# Minibinder mutations at the surface of a RelE/ParE family toxin

The target is a type II toxin-antitoxin system RelE/ParE family toxin from Pinirhizobacter sp.

Target sequence: MEVVWMPRAEQARSNAIEYILGDNPIAAWDQMDVIDRQLHILIQHPRAGRRGRVPGTRELVITGTPYIVVYVVESRLRQVSIVAFLHGSQAWP

Starting binder: MTKEEKKAALKEKVAEARDKIVEILDDIAGELGDALGLSDKEYQKLAIEIQSPVVEAANKLNKKIDA

Structure prediction before any mutation:
Amino acid sequence: MEVVWMPRAEQARSNAIEYILGDNPIAAWDQMDVIDRQLHILIQHPRAGRRGRVPGTRELVITGTPYIVVYVVESRLRQVSIVAFLHGSQAWP
Amino acid sequence: MTKEEKKAALKEKVAEARDKIVEILDDIAGELGDALGLSDKEYQKLAIEIQSPVVEAANKLNKKIDA
Repeated sequence: MEVVWMPRAEQARSNAIEYILGDNPIAAWDQMDVIDRQLHILIQHPRAGRRGRVPGTRELVITGTPYIVVYVVESRLRQVSIVAFLHGSQAWP
Repeated sequence: MTKEEKKAALKEKVAEARDKIVEILDDIAGELGDALGLSDKEYQKLAIEIQSPVVEAANKLNKKIDA
């Protein structure tokens, strides 16, 4: 099982990290590390996230951050596709 | 079938059984989370706790298949 970032989700993560990087580079690094570690949960537990607001998706809260990851489990591809990266206060979809 | 083909077929069956059991447990976890008003964080913890024994059993079976 692999975790693959879709382009829009990757850009949203990059934007969020760049915002933090301008004020606190250490915090930006810590947040990137936390996000990556918690997404590894999906390798063994692809259904750890709650069933999402958009049918067919799941949502994983990144504990210790304000972020939520929206993803799809693609079992035939042995892949979890990250389709959105959200601040918890954002409207979704 | 070769020994390697038999091993691959058994691992595929293990994966299918794991996914089916997890789907059943996920349905129950969703209903329970709604009924109890669980936060997303509380729900994730519950989901992992329920699913971990099934994942661990599948991993043990895969190790036996490879032994």

Every structure here is a model, and every verdict on binding is a prediction computed from it rather than a measurement.

## Binder helix 2 and the preceding loop

In trial 1, p.Gln44Asn/p.Ser52Pro comes out far behind the starting binder in the prediction. Binder Gln44 lies against target Leu60 and Val61 and hydrogen-bonds to the Val61 backbone, while Ser52 only grazes target His45. The mutant cannot be placed reliably. The shorter asparagine may fall short of the target strand, and proline may distort helix 2, but their effects cannot be separated.

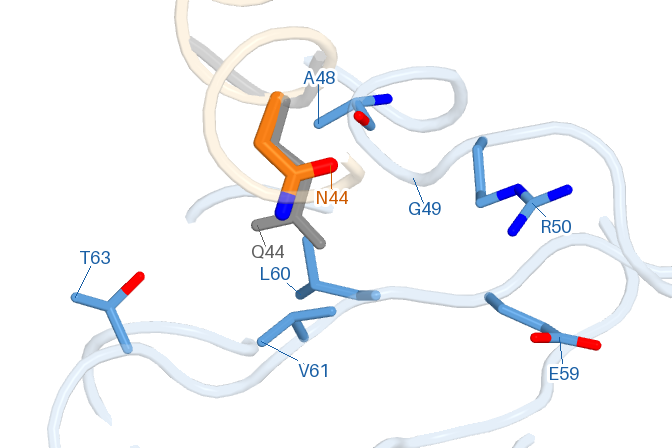
The p.Gln44Asn site near target Leu60 and Val61, with the old side chain in gray, the new one in orange and target residues in blue. In every panel, a dashed line is a polar contact in that particular model; only those that persist from model to model count as bonds in the text.

Trial 2, p.Ile48Arg, weakens the modelled interaction. Isoleucine rests on target Ala48, whereas arginine leaves the binder's position uncertain. A long, charged side chain probably suits this small nonpolar contact poorly, especially on a surface already rich in arginine.

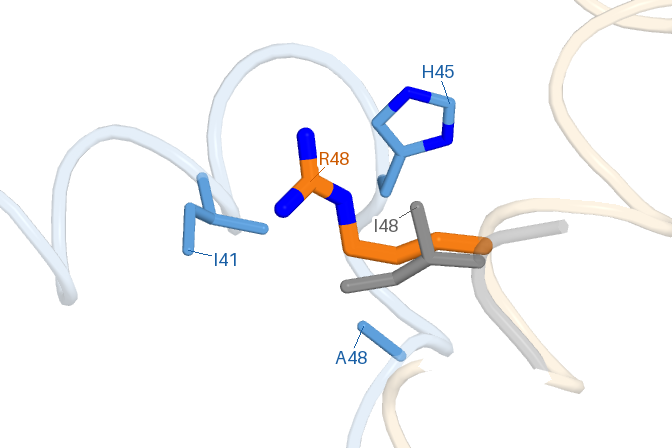
The p.Ile48Arg site with target Ile41, His45 and Ala48.

With p.Glu42Lys in trial 3, the prediction is essentially unchanged. Neither side chain keeps a contact with the target, which may be why the charge reversal is tolerated. A salt bridge appears elsewhere, between binder Glu12 and target Arg78, but the mutation is not kept.

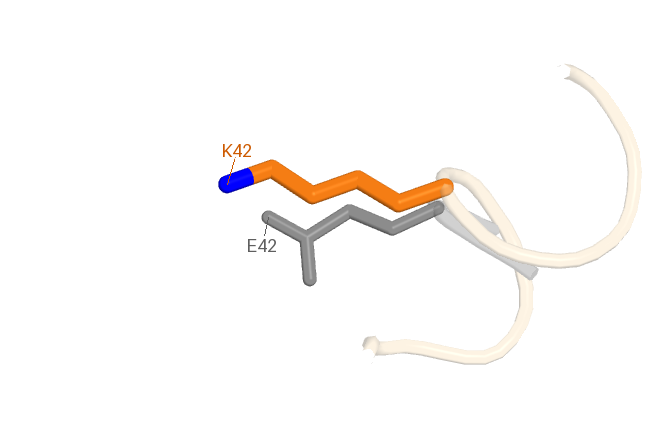
The p.Glu42Lys site, with no target residue near enough to draw.

Trial 4 combines p.Ser39Asn/p.Tyr43Leu and comes out behind in the prediction. Ser39 only brushes target Arg50, but Tyr43 lies against it, and the mutant has no dependable placement. Losing an aromatic face beside the arginine is a plausible cause, although Asn39 may contribute.

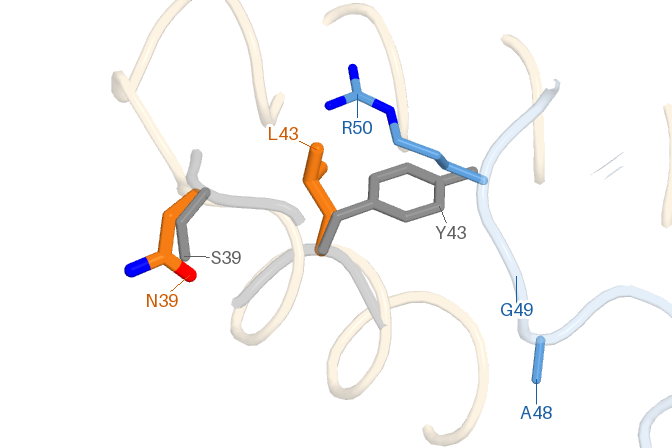
The p.Ser39Asn/p.Tyr43Leu sites with target Ala48, Gly49 and Arg50.

The modelled interaction gets much weaker with p.Ala47Pro in trial 5. Binder Ala47 sits against target Ala48, and with proline no trustworthy arrangement emerges. Proline lacks the backbone NH that a helix needs, so it probably disturbs helix 2 where it meets the target.

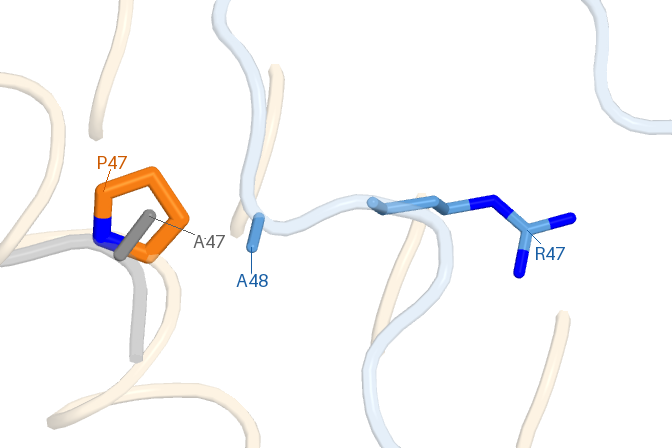
The p.Ala47Pro site with target Arg47 and Ala48.

## The binder helices near target Arg47 and Thr63

Trial 6, p.Glu23Ser, leaves the prediction about level and is not retained. Serine gives up the glutamate's packing and salt bridge with target Arg47. Binder Val22 also loses its contact with that arginine, while Asp26 gains one. Since binder Asp19 also pairs with Arg47, the neighboring acids may cover the loss.

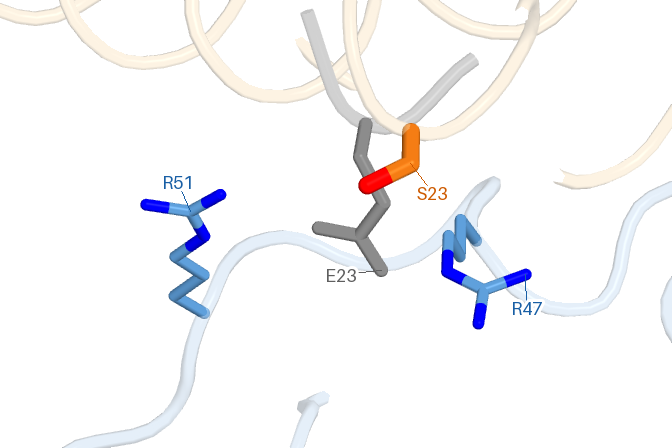
The p.Glu23Ser site with target Arg47 and Arg51.

In trial 7, p.Val22Glu/p.Lys41Glu comes out far ahead in the prediction and becomes the working design. Glu22 keeps valine's packing against target Arg47 and adds a salt bridge. Lys41 lies on target Thr63, whereas Glu41 only skims target Val61, Thr63 and Gly64.

Elsewhere, binder Arg18 gains a hydrogen bond to the backbone of target Gln44, and binder Asp19 gains one to target Ser75. Binder Asp26 settles against target Arg47, while binder Gln51 loses its packing and backbone hydrogen bond there. Both mutations make the binder more negative, which should suit this basic surface, but this trial cannot divide the credit.

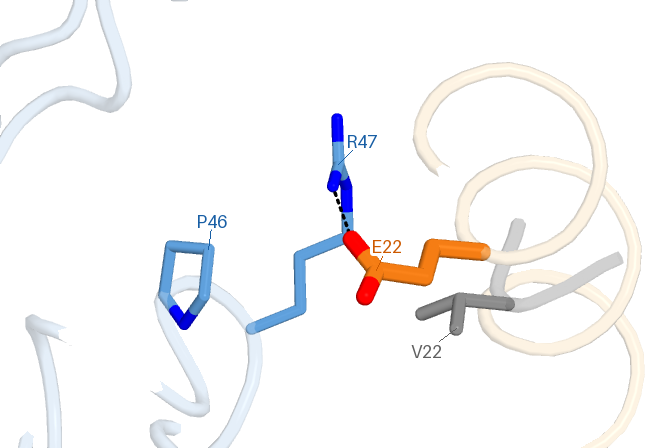
The p.Val22Glu site with target Pro46 and Arg47.

## The binder loop and its flanking helices

Trial 8, p.Leu38Tyr, falls behind the working design in the prediction. Leucine and tyrosine both make a backbone-mediated hydrogen bond with target Arg50, so the contacts do not explain the decline.

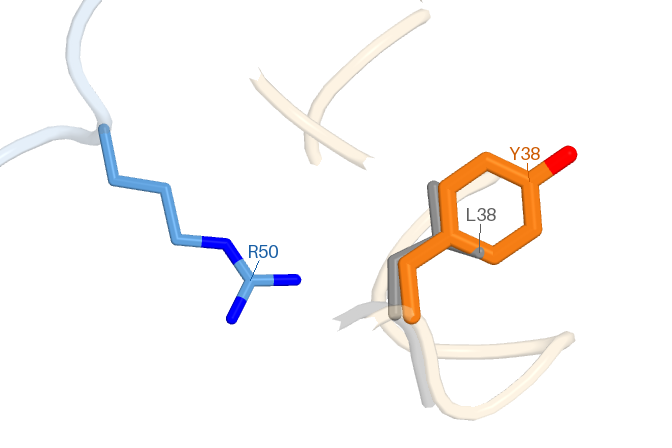
The p.Leu38Tyr site with target Arg50.

Pairing the same mutation with another, p.Leu38Tyr/p.Ile48Ser, makes the modelled interaction much weaker in trial 9. In the working design, Ile48 touches target Ile41, His45 and Ala48, but the mutant's placement is unresolved. The drop exceeds that for Tyr38 alone, suggesting that small, polar serine adds a penalty. Like the arginine result, this points to a need for nonpolar bulk at binder position 48.

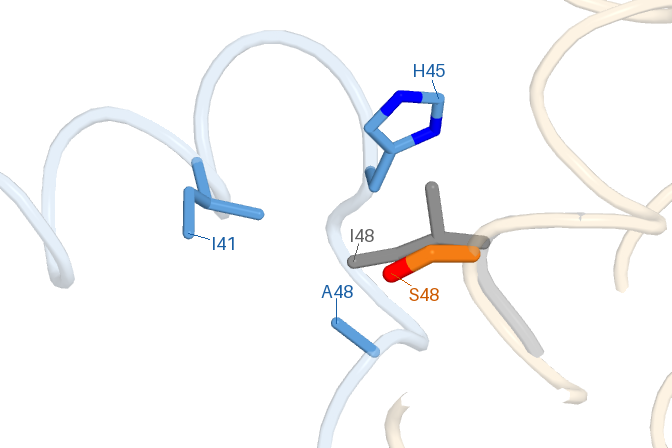
The p.Ile48Ser site with target Ile41, His45 and Ala48.

For trial 10, p.Asp26Tyr/p.Leu38Phe, the prediction puts the mutant far behind. Asp26 forms salt bridges with target Arg51 and Arg58 and leans on Arg47, while Leu38 supplies the backbone link to target Arg50. The mutant yields no reliable complex. Tyrosine cannot replace the aspartate's charge, but an aromatic residue at position 38 is also suspect, so the blame may be shared.

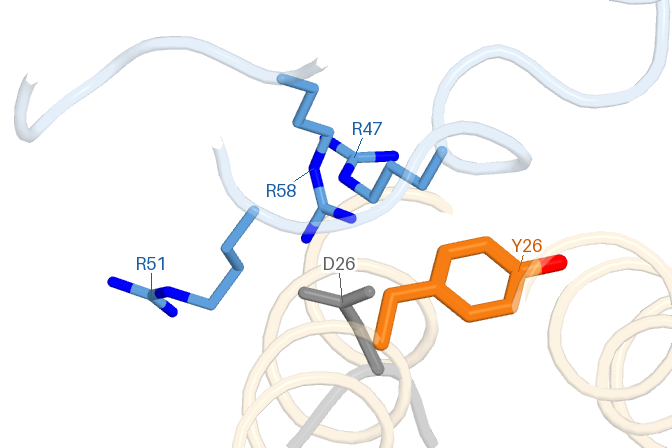
The p.Asp26Tyr site with target Arg47, Arg51 and Arg58.

Trial 11 introduces p.Asp40Trp, and the modelled interaction weakens sharply. Aspartate pairs with target Arg50 and touches Val61. Tryptophan lies against target Arg50, Glu59 and Val61 but cannot form the salt bridge. Although binder Asp34 now pairs with Arg50, the Leu38 hydrogen bond and the contact of Tyr43 with target Gly49 disappear. The large ring seems to disrupt a close fit that its extra packing cannot make up for.

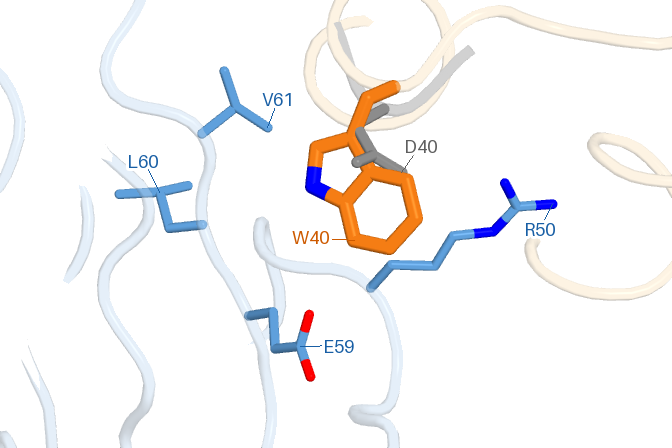
The p.Asp40Trp site with target Arg50, Glu59, Leu60 and Val61.

On its own, p.Tyr43Val comes out far behind in the prediction for trial 12. Tyrosine covers target Gly49 and Arg50, whereas valine leaves the docking uncertain. Together with the earlier leucine variant, this suggests that a smaller aliphatic side chain cannot replace the flat ring.

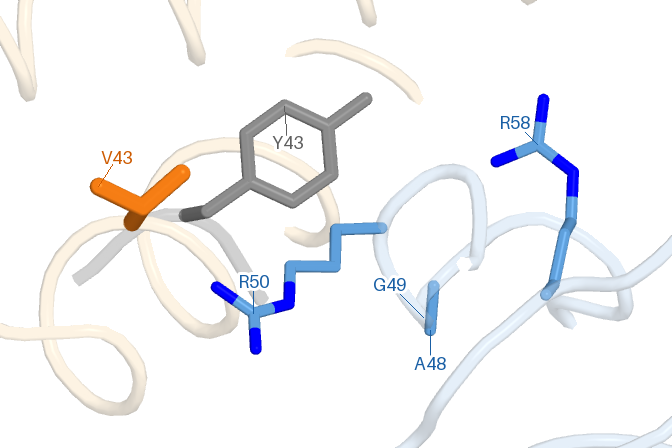
The p.Tyr43Val site with target Ala48, Gly49, Arg50 and Arg58.

## The binder surface facing target Gln44 to Arg51

In trial 13, p.Gln51Phe strengthens the modelled interaction and joins the working design. Gln51 has only a glancing contact with target His45 at this stage, whereas phenylalanine rests against target Arg47. An aromatic face can interact favorably with arginine, which may outweigh the accompanying loss of contact between binder Ile48 and target Ala48.

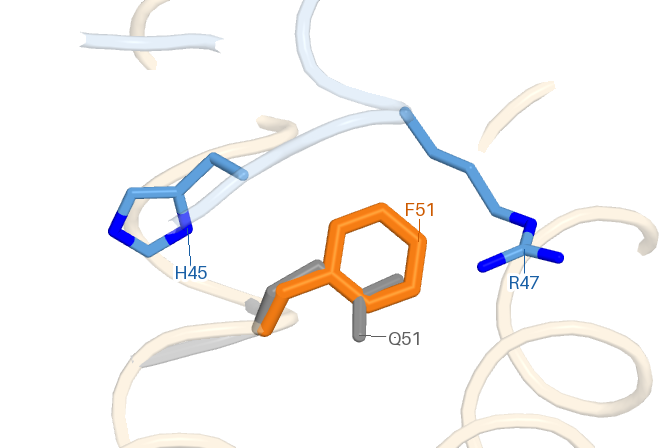
The p.Gln51Phe site with target His45 and Arg47.

Trial 14, p.Asn59Asp, makes no clear difference to the prediction and is set aside. Asparagine hardly reaches target Gln44, and aspartate makes no lasting contact. Added negative charge appears to offer little without a partner in reach.

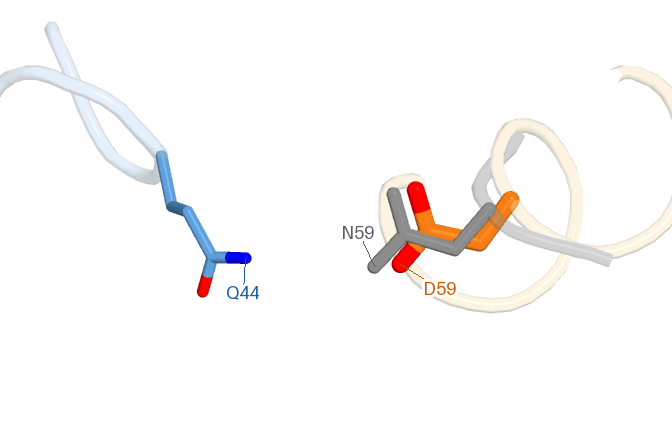
The p.Asn59Asp site with target Gln44.

The reversion p.Glu22Val comes out behind in the prediction in trial 15. Valine loses the salt bridge and only grazes target Arg47, and binder Arg18 loses its hydrogen bond to target Gln44. New contacts of binder Glu41 with target Val61 and binder Ile48 with target Ala48 do not compensate. This isolates a benefit of Glu22, which stays, though it leaves the contribution of Glu41 unknown.

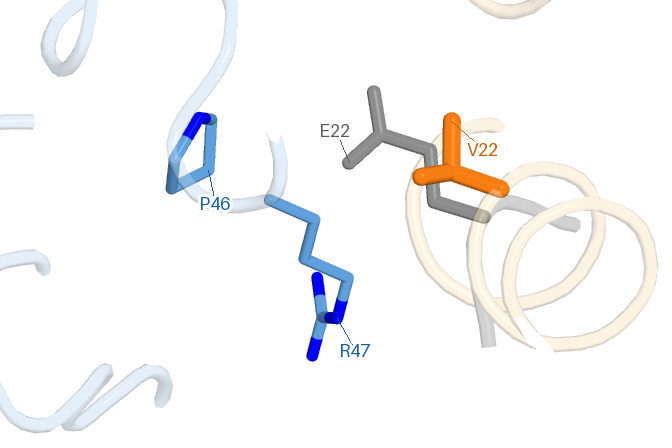
The p.Glu22Val site with target Pro46 and Arg47.

With p.Gly30His in trial 16, the modelled interaction gets stronger, and the mutation enters the working design. Glycine makes no persistent contact, while histidine reaches target Arg51 and lies against it. The ring probably helps by covering the arginine, and replacing glycine may also steady helix 1.

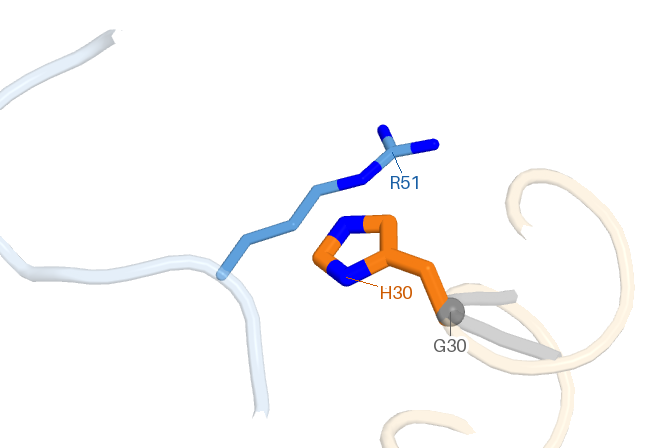
The p.Gly30His site with target Arg51.

Trial 17, p.Arg18Lys/p.Ile21Ala, finishes about even in the prediction and is not adopted. Lysine preserves arginine's hydrogen bond to the backbone of target Gln44, so either donor appears adequate. Neither isoleucine nor alanine at binder position 21 engages the target consistently.

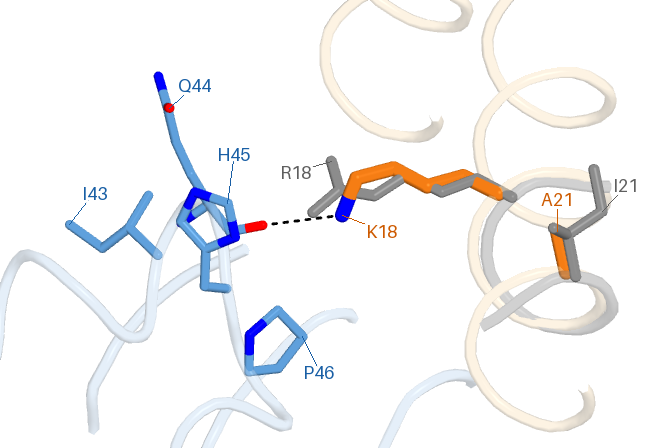
The p.Arg18Lys/p.Ile21Ala sites with target Ile43, Gln44, His45 and Pro46.

The prediction also holds steady for p.Ala29Val in trial 18, and alanine stays. Neither residue has a regular target contact. Binder Glu41 loses touch with target Thr63, and binder Gln44 loses its packing and hydrogen bond with target Val61. The contacts do not explain why these losses carry no evident cost.

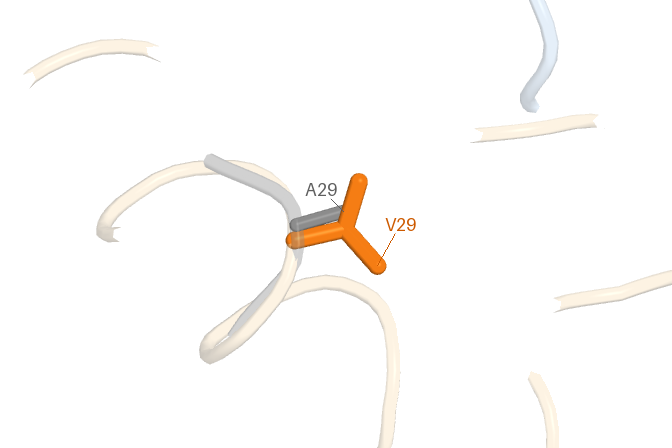
The p.Ala29Val site, with no target residue near enough to draw.

## The complete interface

The best design overall carries p.Val22Glu/p.Gly30His/p.Lys41Glu/p.Gln51Phe. It comes out far ahead of the starting binder in the prediction, with a confidently modelled interface.

Final binder: MTKEEKKAALKEKVAEARDKIEEILDDIAHELGDALGLSDEEYQKLAIEIFSPVVEAANKLNKKIDA

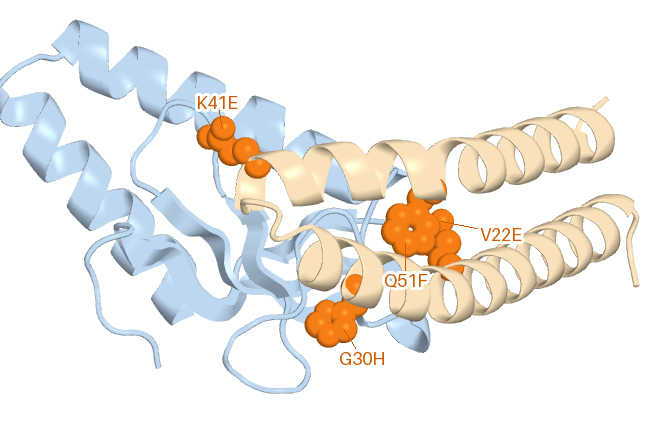
The final complex, with the target in pale blue, the binder in pale orange and side chains that differ from the start as orange spheres.

The predictions favor a binder that meets the target's arginines with both acids and rings. Binder Glu22 pairs with target Arg47, Asp26 with target Arg51 and Arg58, and Asp40 with target Arg50. Binder Asp19, Glu23 and Asp27 add further salt bridges, though Glu23 appears dispensable in the starting design. The rings of binder Phe51, Tyr43 and His30 lie against target Arg47, Arg50 and Arg51, respectively.

Around these contacts, the models favor leucine at binder position 38, alanine at 47 and nonpolar isoleucine at 48. Binder Gln44 reaches the backbone of target Val61, though its individual importance is unresolved. The changes to avoid, on these predictions, are proline within helix 2, aromatic residues at 38, tryptophan at 40, smaller aliphatic residues at 43, polar or charged residues at 48, and loss of the acid at 22 or, less certainly, 26.